# Side-chain replacements in a minibinder against a sigma-70 region 4 domain protein

The target is a bacterial protein containing an RNA polymerase sigma-70 region 4 domain. Its binding site is largely helical: a nonpolar patch of V62, L63 and M68 surrounds the loop residues N66 and G67, with the charged K47, K51, E58, E59 and R75 nearby.

Target sequence: MTPEERQKHAYNLHYRHGMKWREIGEELGGVSVTRARALANSYEQKKEDIKKAVTVWEEKLVLRCNGMGVVDCLRDLNLLNNPESLVLAGPRHLLKEKKMNRKNLSAIADLLQEFGYVKDARTWLGSKPRRRTHCPHCGRKI

Starting binder, 63 residues: HSPPYRRAKKAYDEGNLKQLRHARDMLLMYIHNDGASSPENEELLEMLRKKVLEREEEARLAA

The two are predicted to dock like this:
Amino acid sequence: MTPEERQKHAYNLHYRHGMKWREIGEELGGVSVTRARALANSYEQKKEDIKKAVTVWEEKLVLRCNGMGVVDCLRDLNLLNNPESLVLAGPRHLLKEKKMNRKNLSAIADLLQEFGYVKDARTWLGSKPRRRTHCPHCGRKI
Amino acid sequence: HSPPYRRAKKAYDEGNLKQLRHARDMLLMYIHNDGASSPENEELLEMLRKKVLEREEEARLAA
């Protein structure tokens, strides 16, 4: 069991299953009440940190795009909280959406670079969509 | 209180998740774009952030 798996297990045993910290300590191989609580608190803190990062991303989009239209659009596409999929979808696919224009795409690209998902915003803005050109079963062009 | 504050407070008290997100983002833009940073505006924004996150977690767990 990895350290992260131990943290999650302690969290779930207490908050989902109602186990007392002493019982959790015994379940985890004889760790103290203090250690069992610390494990669960570490997992809870990780969850809170992820939520804060998601909130920062959304707010920067709202401010950079001067409105909620882009964020709502990305949410409807299931791309808002999935920056890797957003990168793969690409600017040409996104430009087809009613709320997208080149200014908003430039703002998205700048934020993707700022958060480290792309190395260069201009390169991403010029990228072509990835797609299959051949059937994986027969090798014919699609 | 300002109209953007009053609209955000109404959404905080009565709003569904969509209305809460909208109010958070409108208040955020009011603070940053209109220079309306005040203790009460910042406090309400933080309250909206927390309530949106709570409602999103509830929705995720119900799914």

The binder's second helix covers the nonpolar patch, while its third runs past target E59, K51 and K47. All structures and outcomes here are computed, and none is a laboratory measurement. Each mutant is built from, and compared with, the best design so far, called the reference. Replacements always name binder residues.

## The nonpolar patch and its charged border

The first mutant combines L28K and M29W, and its predicted affinity falls far below that of the reference. Binder L28 originally rests on target E59, V62 and L63, and M29 on V62, N66 and G67. The mutant has no reliable bound structure. A charge on the patch or a bulky indole against the loop could each be responsible.

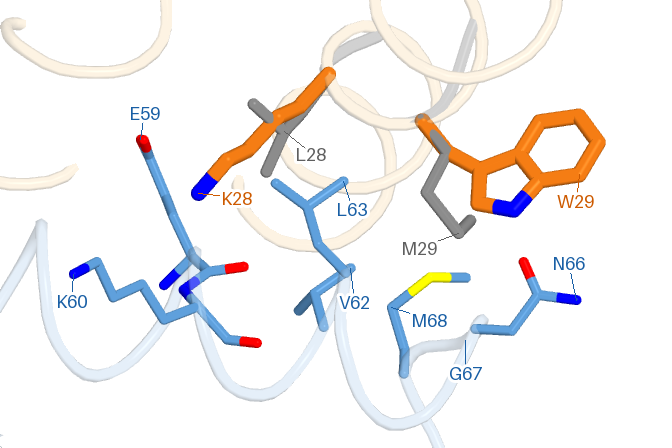
L28K and M29W overlaid on the earlier pose near target E59, V62, L63, N66 and G67, with old side chains gray, new ones orange and target residues blue. Only one of the repeated predictions is pictured each time, with dashes for its possible hydrogen bonds; the text goes by what most predictions agree on, which may be fewer bonds.

With R21Q and R60E, the binder's hold is expected to loosen greatly. Binder R21 lies against target R75, and R60 near target K47, so both replacements remove a pairing of like charges. Yet the mutant cannot be placed with confidence, a result these contacts do not explain.

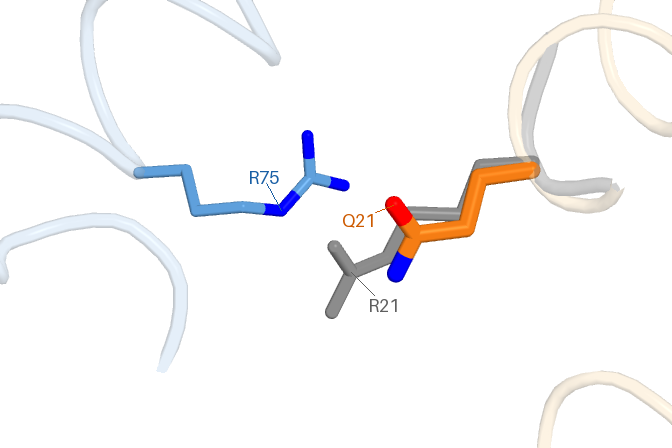
R21Q overlaid on the earlier pose beside target R75.

The D25S and R49M mutant is likely to bind far less avidly than the reference. Binder D25 touches target V62 and M68, and R49 forms a salt bridge with target E59. No dependable pose emerges. Serine offers less surface and methionine cannot pair with a carboxylate, so either may contribute.

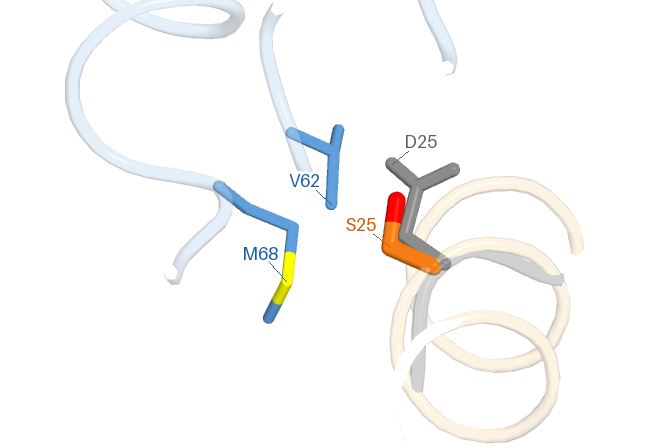
D25S overlaid on the earlier pose beside target V62 and M68.

Pairing R21N with E57R gives a large predicted loss of affinity. The first replacement shortens the side chain beside target R75; the second puts a positive charge where glutamate pairs with target K47. The binding mode becomes uncertain. Repulsion from the lysine is plausible, though this mutant does not isolate it.

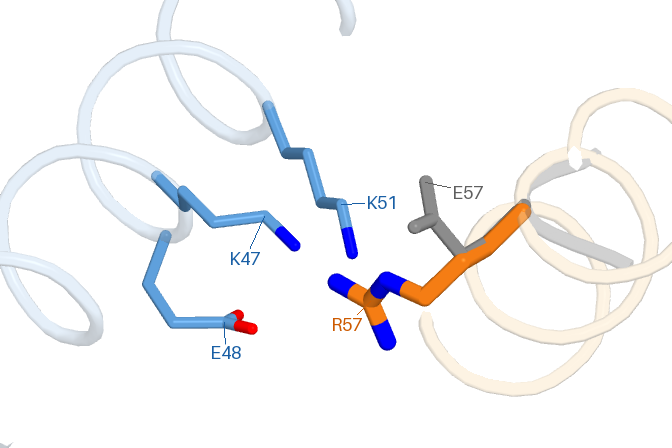
E57R overlaid on the earlier pose near target K47, E48 and K51.

## Polar contacts along both helices

N33W alone sharply diminishes predicted affinity. Binder N33 hydrogen-bonds to target N66, and with tryptophan no convincing complex forms. The large ring probably cannot reproduce the compact amide's bond, and may crowd the loop.

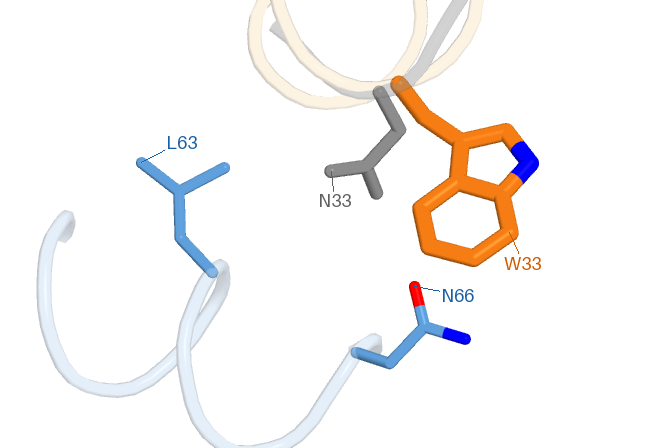
N33W overlaid on the earlier pose near target L63 and N66.

Once E57L is present, the modelled hold on the target is much weaker. The salt bridge to target K47 disappears, and the leucine only grazes target E48 and K51. Binder E56 picks up a salt bridge with K51, apparently without compensating. Together with E57R, this suggests that the lysines call for an acid at position 57.

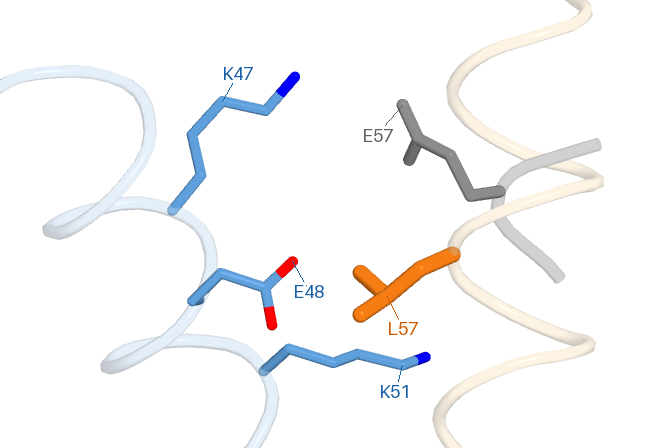
E57L beside target K47, E48 and K51.

The R24A mutant is expected to bind much less avidly than the reference. Binder R24 forms a salt bridge with target E58 while lying near the like-charged R75. Alanine does neither and leaves no trustworthy pose, suggesting that the bridge is worth more than the repulsion costs.

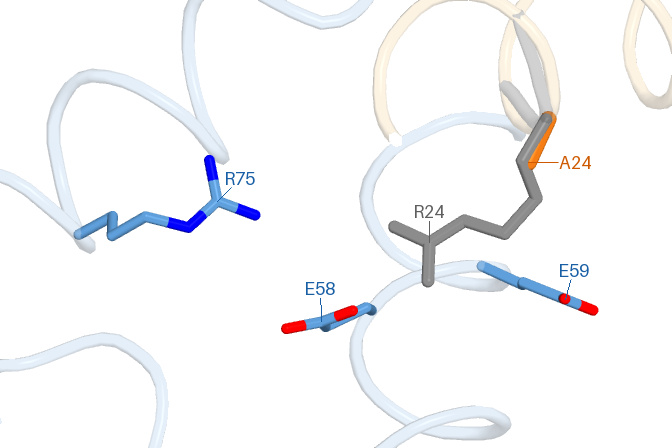
R24A overlaid on the earlier pose near target E58, E59 and R75.

## The end of the third helix

R60Y brings a predicted gain in affinity and becomes the reference. Where arginine sits close to the positive target K47, tyrosine packs against K47 and R16, hydrogen-bonds to target N12 and makes a backbone hydrogen bond with R16. Binder E57 also gains a hydrogen bond to target Y11 and binder L61 meets target Y15, although L28 loses touch with V62. A neutral ring with a polar tip seems to suit this spot, lying along the basic side chains without repelling them.

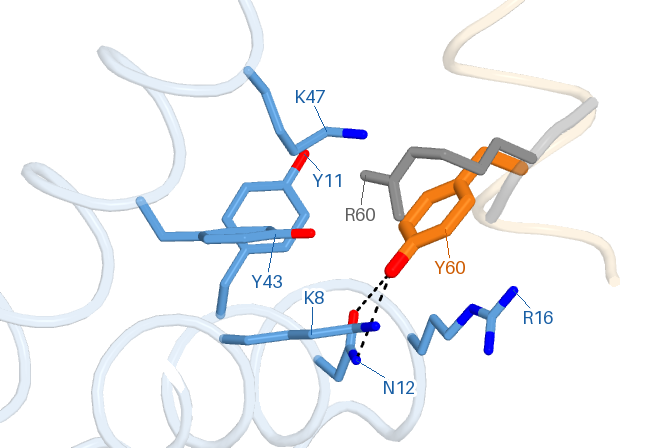
R60Y near target Y11, N12, R16 and K47, with the old binder overlaid on the new pose.

## The second helix and the surroundings of target E59

With R21L, predicted affinity stays about level, and the reference is unchanged. Leucine removes the like-charge pairing with target R75 but also most of the packing, merely brushing R75 and E58. The effects may cancel, or the position may matter little. Arginine is thus dispensable here, which hints that the earlier R21Q and R21N mutants suffered from their accompanying replacements.

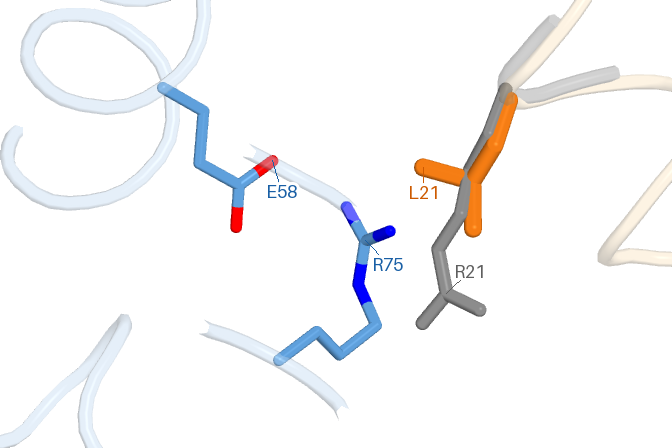
R21L beside target E58 and R75.

Given M29E, the binder's grip is predicted to slacken severely. Methionine lies over target V62 and G67, whereas glutamate yields no credible bound arrangement. Burying a carboxylate there, with no positive partner, is probably costly.

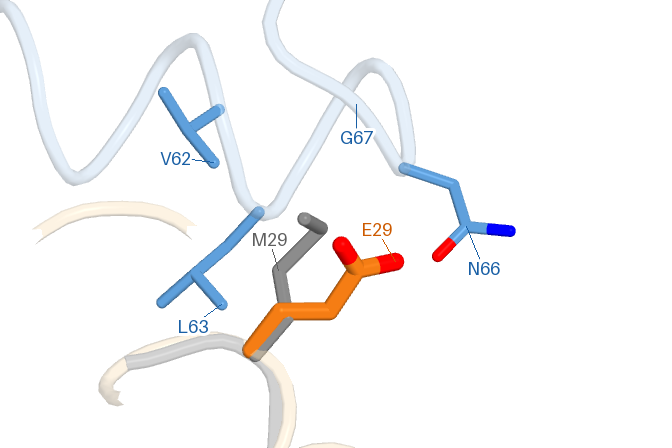
M29E overlaid on the earlier pose near target V62, L63, N66 and G67.

The R49N and L53A mutant is likely to bind far more weakly than the reference. Both side chains shrink, removing the charge that pairs with target E59 and the leucine that leans on target K51. The complex is no longer well defined, and the two effects cannot be separated.

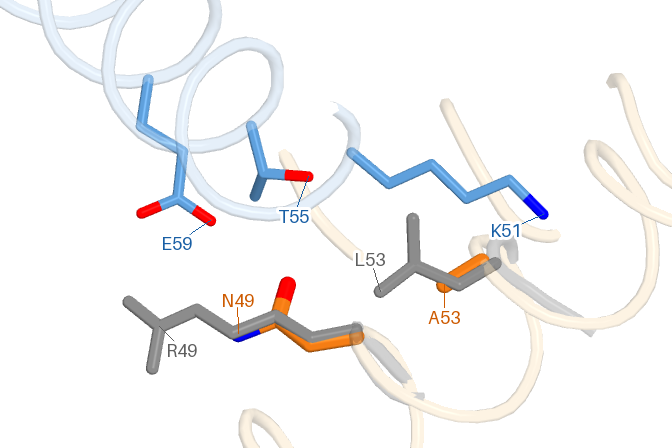
R49N and L53A overlaid on the earlier pose near target K51, T55 and E59.

L28R produces a steep predicted loss. Binder L28 contacts target E59 and L63, and although arginine could in principle pair with the glutamate, no reliable pose is found. As with the L28K mutant, a long, charged side chain appears ill suited to the edge of the nonpolar patch.

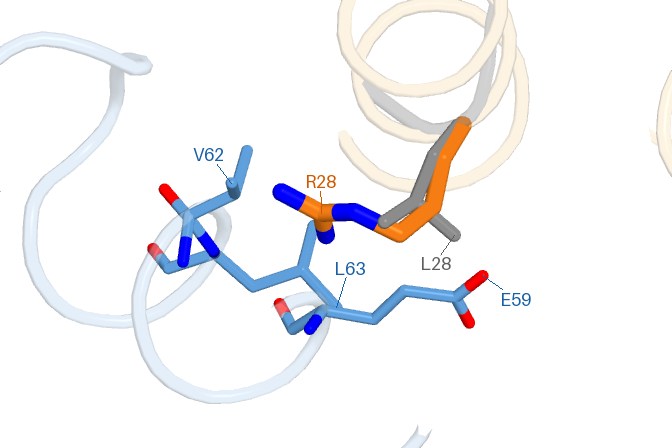
L28R overlaid on the earlier pose near target E59, V62 and L63.

## Target R16 and the face around M68

Under R49N with Y60L, computed affinity is greatly diminished. Asparagine again gives up the salt bridge to target E59, while leucine lacks the ring that lies on target R16 and the hydroxyl available to N12. The binder's placement is unresolved. Every mutant lacking R49 has fared badly, but each carries a second replacement.

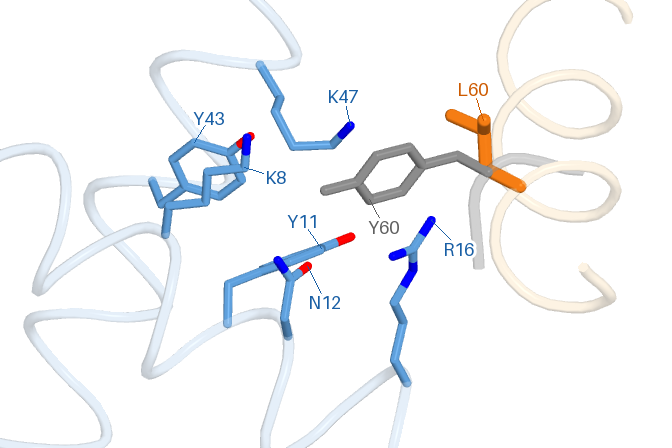
Y60L overlaid on the earlier pose near target N12, R16 and K47.

With M26R and A63Q, the hold is expected to tighten, and both are carried into the reference. Arginine packs against target M68 as methionine did, presumably through its aliphatic stem. At the binder's terminus, where alanine scarcely reaches target R16, Q63 makes a backbone hydrogen bond with it. Binder H22 also gains a hydrogen bond to target D72. The added polar contacts may explain the gain, but neither replacement is tested alone.

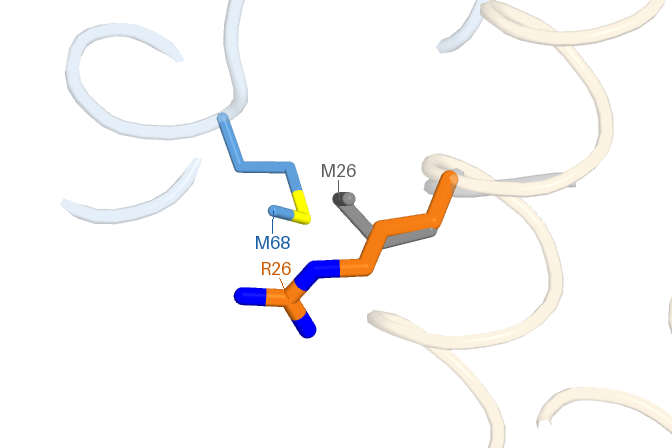
M26R beside target M68.

The D25Y and L28V mutant is predicted to bind more avidly and becomes the reference. Tyrosine keeps the aspartate's contacts with target V62 and M68, extends to V71, and hydrogen-bonds to E58 and R75. Valine retains contact with target E59 but not L63. Binder R24 adds a salt bridge to E59, and R49 now touches target T55. The ring plausibly covers nonpolar surface while its hydroxyl reaches the charged border, though the credit belongs to the pair.

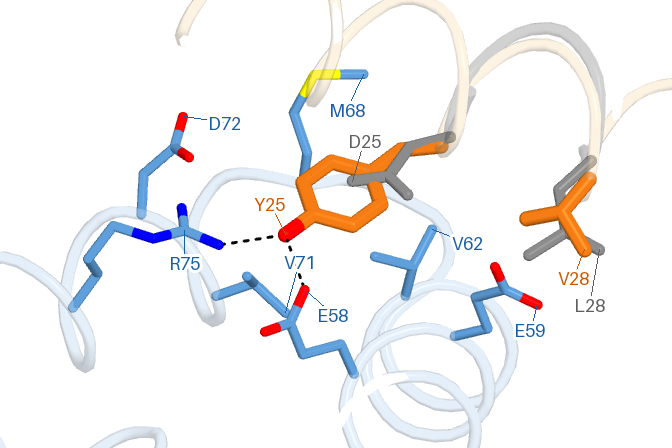
D25Y and L28V near target E58, E59, V62, M68, V71 and R75.

M29F gives a predicted loss, less severe than that of M29E, and is not kept. Phenylalanine preserves methionine's contacts with target V62 and G67 and adds N66, while binder V28 reaches target L63. However, binder N33 loses its hydrogen bond to N66, and H22 its packing on target D72. The rigid ring may shift the helix where flexible methionine adapts to the loop.

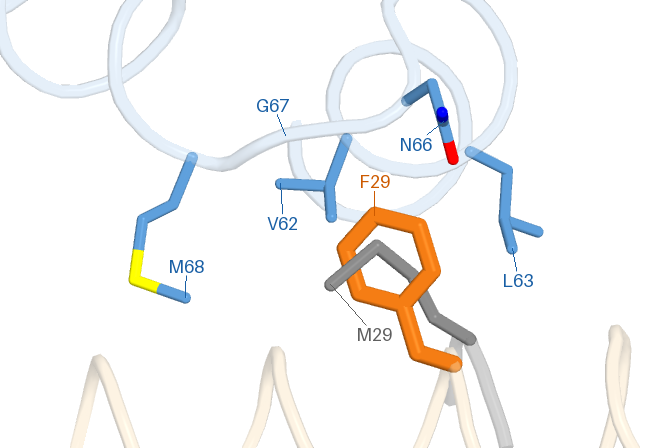
M29F near target V62, L63, N66, G67 and M68.

## What the target asks of a binder

The best design carries D25Y, M26R, L28V, R60Y and A63Q. It has a confidently modelled interface and is predicted to bind far better than the starting binder.

Final sequence: HSPPYRRAKKAYDEGNLKQLRHARYRLVMYIHNDGASSPENEELLEMLRKKVLEREEEAYLAQ

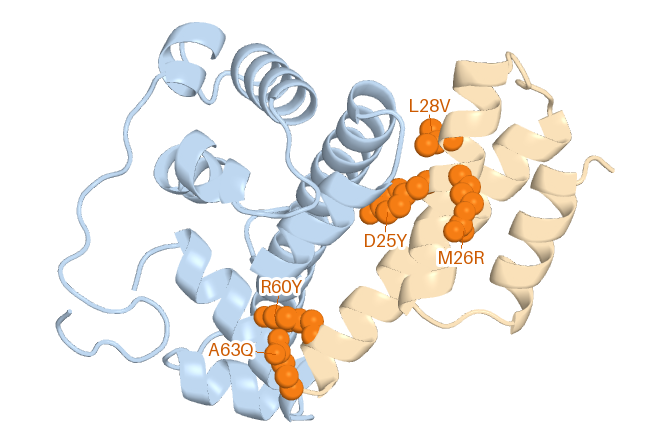
The final complex, with the target pale blue, the binder pale orange and side chains that differ from the start shown as orange spheres.

On the binder's second helix, the predictions favor arginine at 24 for target E58 and E59, flexible, nonpolar methionine at 29 over V62 and G67, and a small amide at 33 for N66. They also favor tyrosine at 25, reaching from the nonpolar patch to E58 and R75, together with a modest aliphatic residue at 28. Position 21 accepts leucine as well as arginine.

On the third helix, they favor an acid at 57 for target K47 and K51, and tyrosine at 60 for N12 and R16. Arginine at 49 and leucine at 53 seem worth retaining, and R26 with Q63 is favored as a pair, although all four are judged only from double mutants.

The changes to avoid, on these predictions, are a positive charge at 28, an acid or aromatic ring at 29, a bulky ring at 33, and removal of the salt bridges at 24 and 57.